# A nanobody on the helical face of YfcL

The surface this nanobody covers on YfcL, a protein from Alteromonadaceae, is mostly helical, with aromatic and aliphatic side chains lying among acidic ones. Every structure and every effect on binding described here comes from computation, not experiment.

Target sequence: MTEQQFIAYIEEIEQHFHQTVAEGSEQELFVSSYLNGHFDLMVSRALNLGIYSTEALDKAVRESLQQAFDNKELEPDDQQQVIRLWQRLNP

Starting nanobody: EVQLVESGGGLVQPGGSLTLSCAASGFLSDFLLIAWYRQAPGKKRELVAYITSVDIIYYMKSVKGRFTISRDNAKNSVYLQMNSLRAEDTAVYYCAAPDRRRKRLYWGQGTLVTVSS

The two are predicted to dock like this:
């Protein structure tokens, strides 16, 4: 896809993070903010490398999350909530 | 243990300026974002602004153009510069930061901003 199409896709996902920060419960904010950090890092990397692919971004985000989960950063229930959120945002 | 400490609140006249600070203790690398919220008496808490670890910034509509959020990683602090203050900006201002490791949202104790003639 074009760079502009990729940025529009990113911006739509960022709006969801914003909505959760504005209106979400404490648990929703925790889950969303956790995902947001991984998403933002992978987006920054993709833009720096000129990789404008939602499929490549999805793979990068999932790998980044899995590495954090392997380090026992989150309890299993929280891990599931993060993954489900990503699946919801990244159709 | 992470602690967030707000400072810089006070009494100011309409049109005046204040700078709020949110200082974090403990560790810098665990901040994914820092948000400012405010709560006026009898009202719901509302998001004012936030800044992410990659400098994505959001402002609520009523403060955009008047407030500026910034981060100083060396001082482990986030600032909210508030200009052109109005009576409706009167509230207790809180900073909050989600901890990616401990499944919690850390809140400061708040700093009162009063805009009154």
């Amino acid at each position: 896809m074009t760079e502009q199409q990729f940025i529009a896709y990113i911006e739509e996902i960022e709006q969801h993070f914003h909505q959760t920060v504005a209106e979400g419960s404490e648990q929703e904010l925790f889950v969303s903010s956790y995902l947001n950090g991984h998403f933002d890092l992978m987006v920054s990397r993709a833009l720096n490398l000129g990789i404008y692919s939602t499929e490549a971004l999805d793979k990068a985000v999932r790998e980044s999350l899995q590495q954090a989960f392997d380090n026992k950063e989150l309890e299993p229930d929280d891990q599931q909530q993060v993954i489900r959120l990503w699946q919801r945002l990244n159709p | 243990e992470v602690q967030l400490v707000e400072s810089g609140g006070g009494l100011v006249q309409p049109g005046g300026s204040l700078t709020l600070s949110c200082a974090a203790s403990g560790f810098l690398s665990d901040f994914l974002l820092i948000a400012w919220y405010r709560q006026a008496p009898g009202k719901k808490r509302e998001l004012v602004a936030y800044i992410t670890s990659v400098d994505i910034i959001y402002y609520m509509k009523s403060v955009k153009g008047r407030f500026t959020i910034s981060r100083d990683n060396a001082k482990n602090s986030v600032y909210l510069q508030m200009n052109s203050l109005r009576a409706e900006d009167t509230a207790v201002y809180y900073c909050a930061a989600p901890d990616r490791r401990r499944k919690r949202l850390y809140w400061g104790q708040g700093t009162l901003v009063t805009v009154s003639s």

Each round makes one swap in the incumbent, the best design so far, and is judged against it. Residues of YfcL are marked as the target's; all others belong to the nanobody.

## Across the CDR loops

Round 1 tries Y58R in CDR2. The starting design cannot be placed reliably on the target, so the tyrosine has no assignable partners. The swap seems to hurt predicted binding. The arginine variant's placement is also uncertain, leaving no contacts to explain the loss.

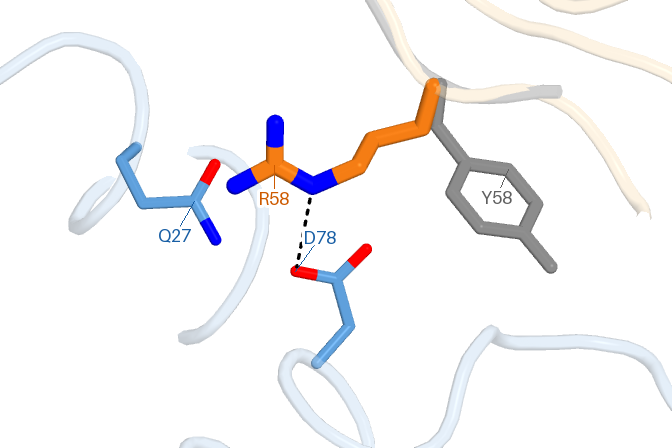
Y58R near target Q27 and D78, with the old binder laid onto the new pose, the old side chain gray, the new one orange and target residues blue. Only one of the repeated predictions is pictured each time, with dashes for its possible hydrogen bonds; the text counts only contacts that most of the models share.

Round 2 makes L32D in CDR1, where the leucine's contacts are likewise undefined. With L32D, predicted binding weakens. No dependable pose emerges, but a charge may be unwelcome in place of a hydrophobic side chain.

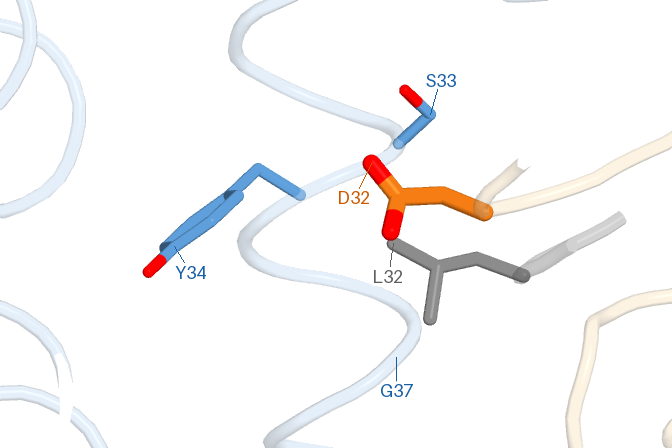
L32D beside target S33, Y34 and G37.

Round 3 moves next door with L33Y, again without known partners. This variant is predicted to bind more weakly than the incumbent. Its position stays unresolved, so crowding by the larger ring is only a guess.

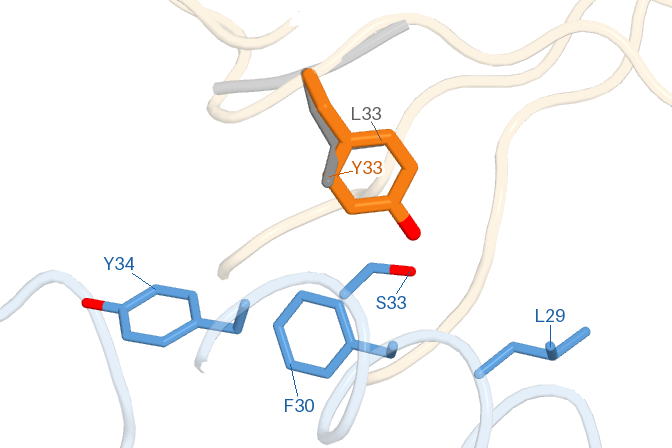
L33Y near target L29, F30, S33 and Y34, with the old binder laid onto the new pose.

Round 4 tests P98S, at a CDR3 proline whose contacts cannot be read. The computed result for binding is a loss relative to the incumbent. Serine may loosen a loop that proline restrains, though there is no trustworthy pose to check.

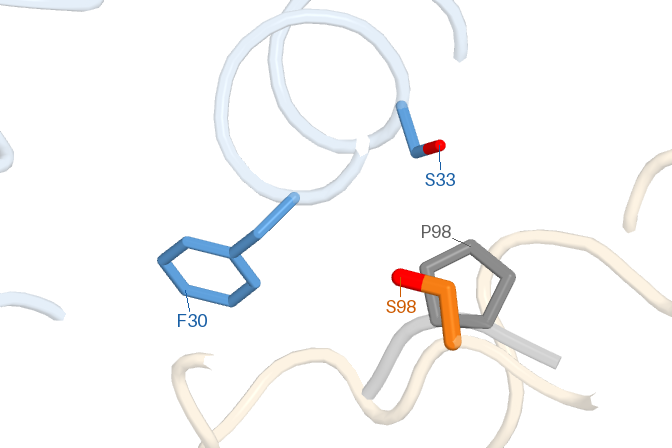
P98S with target F30 and S33.

Round 5 brings L105H to CDR3, with the leucine's surroundings undetermined. The variant's modelled binding underperforms the incumbent's. Its docking is uncertain too; possibly histidine is too polar or the wrong shape. The starting design remains the incumbent.

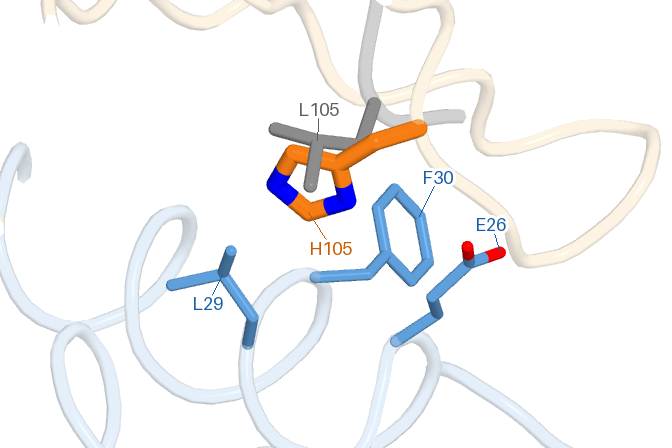
L105H near target E26, L29 and F30.

## CDR2, CDR3 and the target's acidic side chains

Round 6 makes I56T in CDR2, where the isoleucine has no assignable contacts. The swap seems to help predicted binding and is carried forward. The complex now has a credible pose, in which T56 rests against target D40 and hydrogen-bonds to it. Threonine keeps isoleucine's branching but adds a hydroxyl, probably a better neighbour for a carboxylate than bare hydrocarbon.

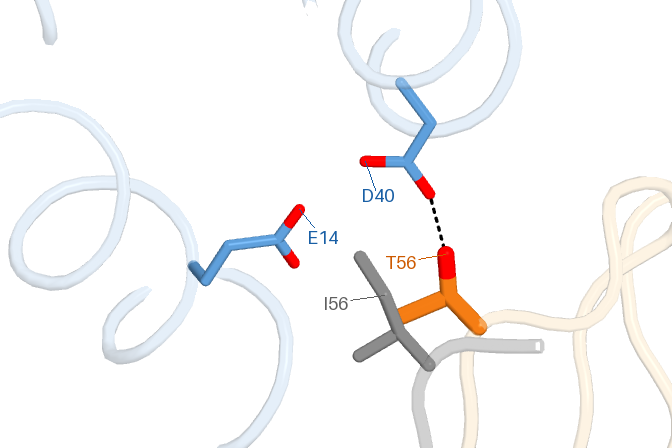
I56T beside target E14 and D40.

Round 7 tries K103R, at a CDR3 lysine that lies against target F30 and forms a salt bridge with target D78. With K103R, predicted binding holds steady, so lysine stays. Arginine preserves those interactions and also pairs with target E75. Either long, positive side chain apparently serves, and the extra reach brings no evident benefit.

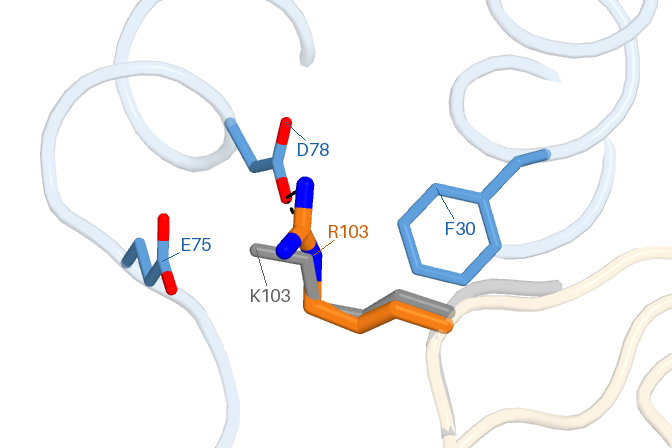
K103R with target F30, E75 and D78.

Round 8 makes D99H in CDR3, where the aspartate only grazes target F30. This variant is expected to bind more strongly than the incumbent, and replaces it. Histidine makes the same glancing contact, so direct interactions do not explain the gain. Removing a negative charge near an acidic surface may help.

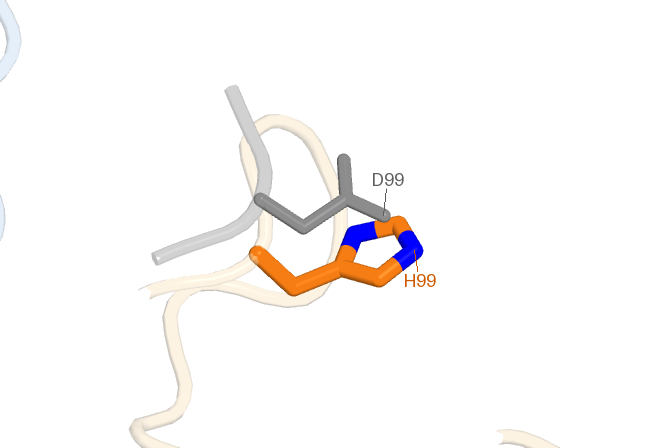
D99H, with no target residue close enough to be drawn.

## Around the target's aromatic patch

Round 9 tests L33V in CDR1, shortening a leucine that now sits against target S33. The computed result for binding is a large loss relative to the incumbent, and the pose is no longer reliable. Since tyrosine also lost ground in the starting design, the position seems to favor leucine's particular length and shape.

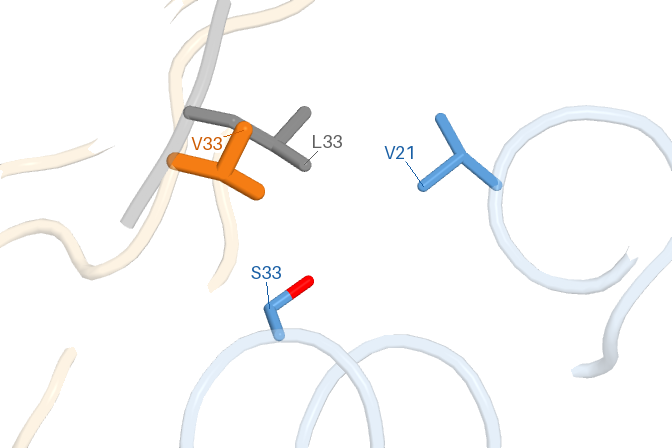
L33V near target V21 and S33.

Round 10 makes R101Y in CDR3, where the arginine just brushes target E73. The variant's modelled binding parallels the incumbent's, and the swap is not kept. Tyrosine finds no lasting partner, suggesting that this position is peripheral.

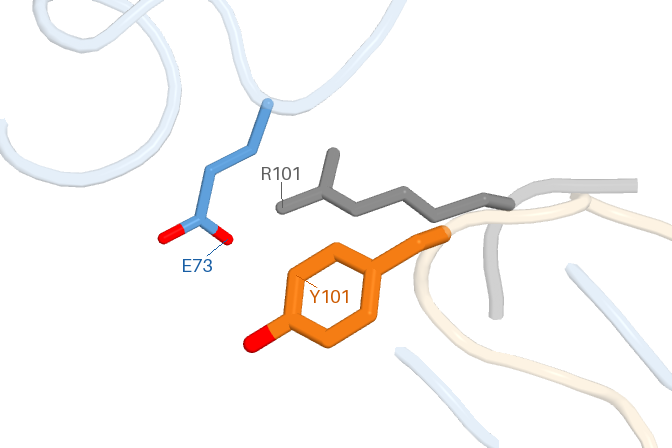
R101Y with target E73.

Round 11 tries L32G, removing a CDR1 side chain nestled among target F30, S33 and Y34. The swap seems to hurt predicted binding badly, and the nanobody loses its defined placement. Glycine offers nothing to fill the space beside those rings and may also loosen the loop. Together with the aspartate result, this points to a need for hydrophobic bulk.

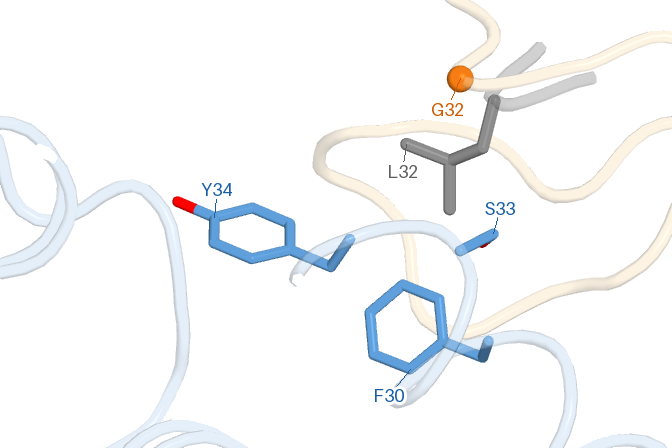
L32G beside target F30, S33 and Y34.

## The flanks of the site

Round 12 revisits Y58R, now with the tyrosine leaning on target H18. With Y58R, predicted binding is about unchanged, and tyrosine stays. Arginine instead lies along target E14 and forms salt bridges with target E11 and E14, plausibly offsetting the lost ring contact. The same swap ranked lower in the starting design, so that compensation appears to depend on the rest of the binder.

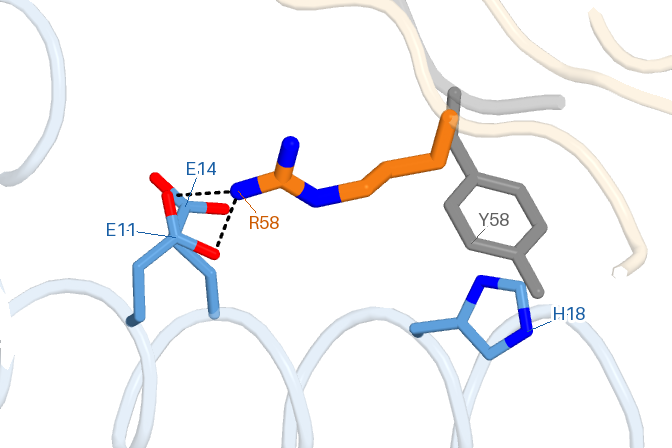
Y58R with target E11, E14 and H18.

Round 13 makes R104G in CDR3, where the arginine has only a marginal contact with target E26. The variant is predicted to bind on par with the incumbent, which stands. Glycine has no persistent contact, and the arginine seems to contribute little in this background.

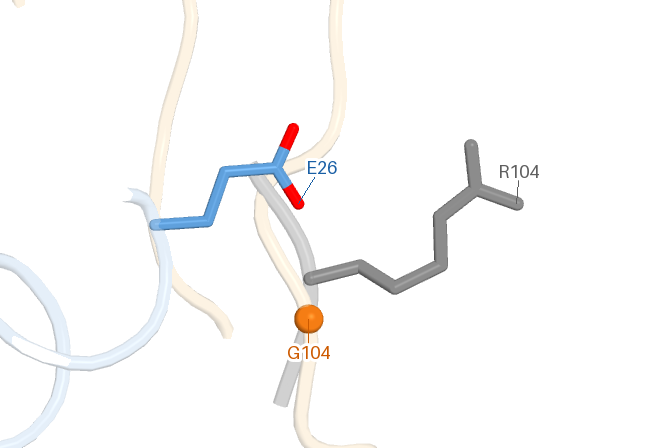
R104G near target E26.

## CDR3 along the target helix

Round 14 tests K103V, at the lysine that rests on target F30 and pairs with target D78. For binding, the prediction is a loss relative to the incumbent. Valine still meets the ring but cannot form the salt bridge. Because arginine was tolerated, the missing positive charge is the likely cause.

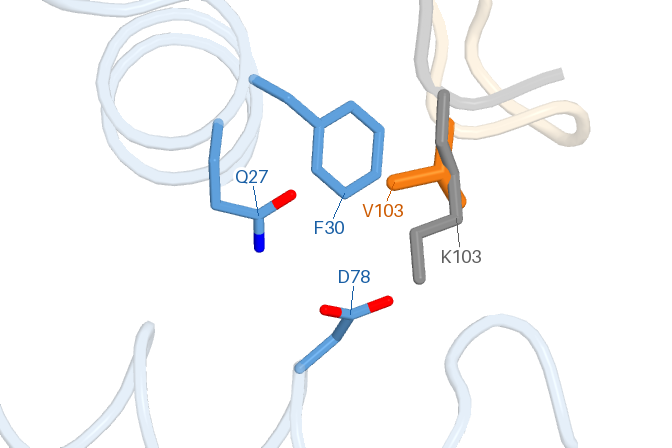
K103V with target Q27, F30 and D78.

Round 15 makes L105F. The leucine fits against target E26 and L29, with a backbone hydrogen bond to that glutamate. The variant's modelled binding falls far below the incumbent's. Phenylalanine touches the same residues, and framework Y37 gains packing against target V21, but the backbone hydrogen bond disappears. As histidine also fared poorly, a flat ring may not sit here without displacing the main chain.

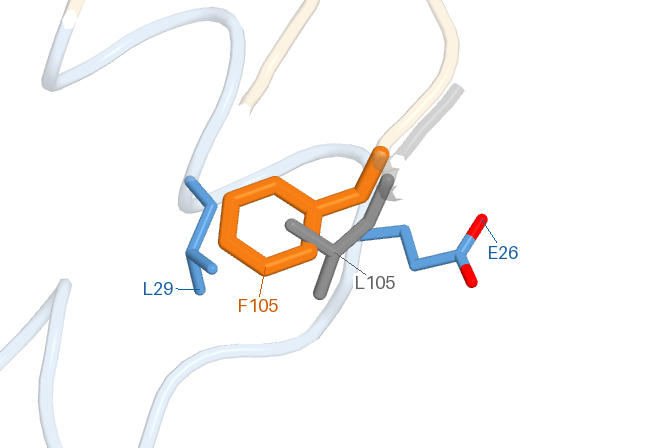
L105F beside target E26 and L29.

Round 16 tries R100I, where the arginine merely skims target F30. The swap seems not to matter for predicted binding and is left behind. Isoleucine hardly reaches the ring either, so its hydrophobic surface probably goes unused.

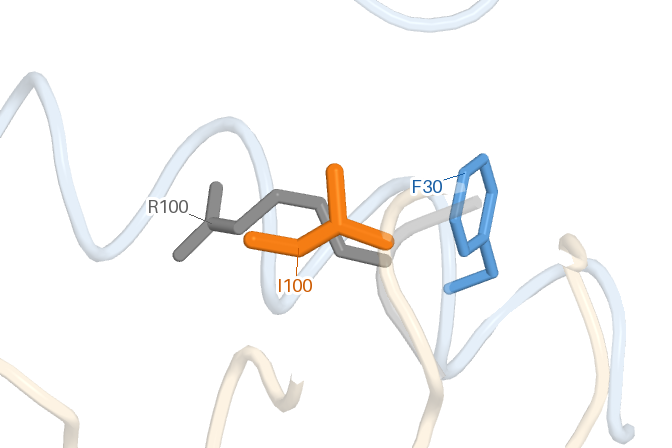
R100I near target F30.

## From CDR2 across the base of CDR1 to CDR3

Round 17 makes T56H, replacing the threonine that touches and hydrogen-bonds to target D40. With T56H, predicted binding holds level, and threonine stays. Histidine reproduces both interactions. That such different shapes perform alike, where isoleucine did less well, suggests that the hydrogen bond is what counts.

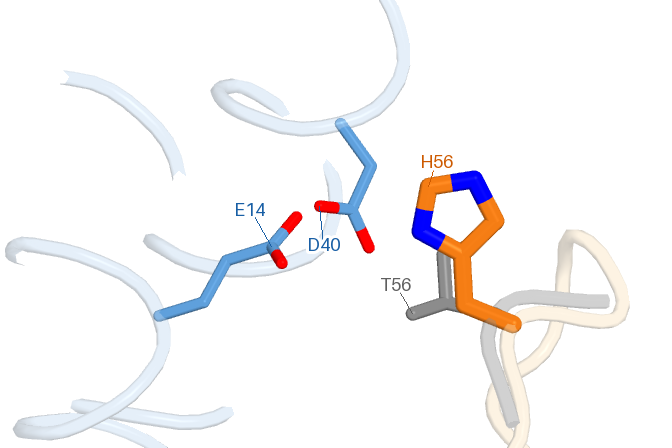
T56H with target E14 and D40.

Round 18 tests A35Y at the end of CDR1, where the alanine scarcely reaches target V21. This variant is expected to bind far more weakly than the incumbent. Y35 presses on target S33 and the nanobody shifts: L33 meets target N36, P98 meets target S33, and W107 hydrogen-bonds to target E26. Meanwhile L32 leaves target F30 and S33, and Y37 loses its hydrogen bond to the backbone of target V21. The ring probably acts as a wedge, costing better contacts than it creates.

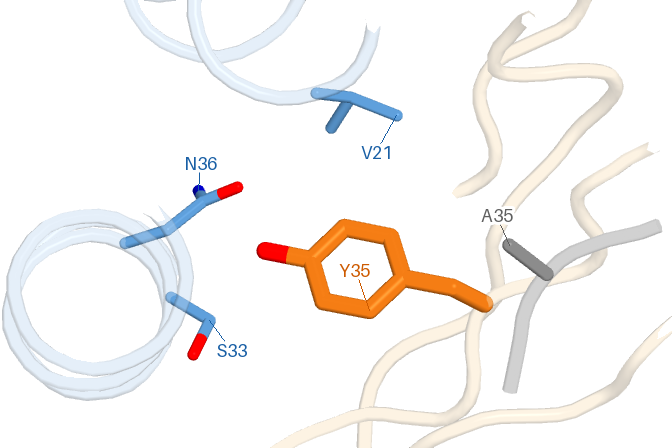
A35Y near target V21, S33 and N36.

Round 19 makes R102T, at a CDR3 arginine with no consistent partner on the target. The computed result for binding is a large gain over the incumbent, and the swap is kept. Threonine has no consistent partner either, so its contacts cannot explain the gain. It may change the loop's preferred shape, or ease repulsion within a crowded run of positive residues.

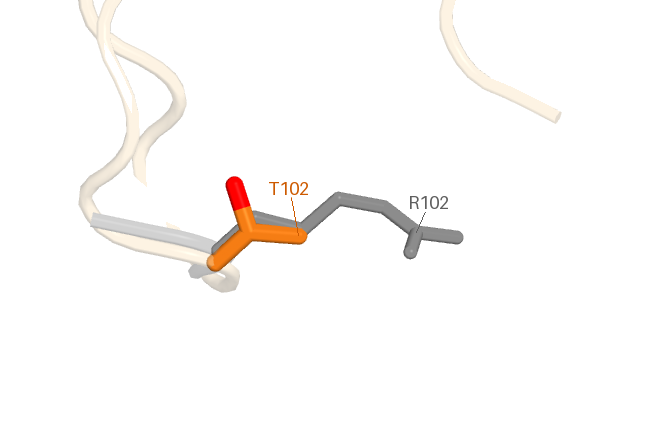
R102T, with no target residue near enough to be shown.

## What the YfcL surface asks of a binder

The best design is I56T+D99H+R102T. Its predicted binding is far better than that of the starting nanobody, and its interface is modelled with confidence.

Final sequence: EVQLVESGGGLVQPGGSLTLSCAASGFLSDFLLIAWYRQAPGKKRELVAYITSVDTIYYMKSVKGRFTISRDNAKNSVYLQMNSLRAEDTAVYYCAAPHRRTKRLYWGQGTLVTVSS

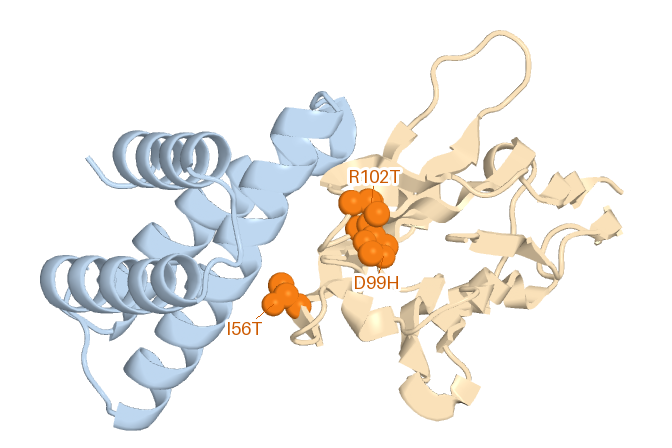
The whole final complex, with the target pale blue, the binder pale orange and the side chains that differ from the start as orange spheres.

The predictions favor a close aliphatic fit at the centre: L32 against target F30, S33 and Y34, L33 against target S33, and L105 against target E26 and L29, with its backbone hydrogen bond intact. Every replacement tried for these leucines lowers predicted binding. Proline is preferred to serine at 98, where it rests on target L29, and position 35 is best kept small.

Around that centre, the models favor partners for the target's acids. Position 56 wants a hydrogen-bonding side chain, threonine or histidine, for target D40. Position 103 wants lysine or arginine; in the final design K103 lies across target F30 and pairs with target E75 and D78. R104 now forms a salt bridge with target E26, so its earlier tolerance of glycine may no longer hold.

Other contacts complete the modelled site but are untested. Y37 hydrogen-bonds to the backbone of target V21, L47 covers target V21 and A22, Y50 hydrogen-bonds to target H18, and V54 meets target L41.

The predictions argue against shrinking the central leucines, putting rings at 33, 35 or 105, placing an acid at 32, or removing the charge at 103. Nor does an acidic target reward positive charge everywhere: the arginines at 100 and 101 are replaceable, and threonine is strongly preferred at 102. That preference, like the one for histidine over aspartate at 99, suggests that CDR3 residues with little or no target contact deserve attention too.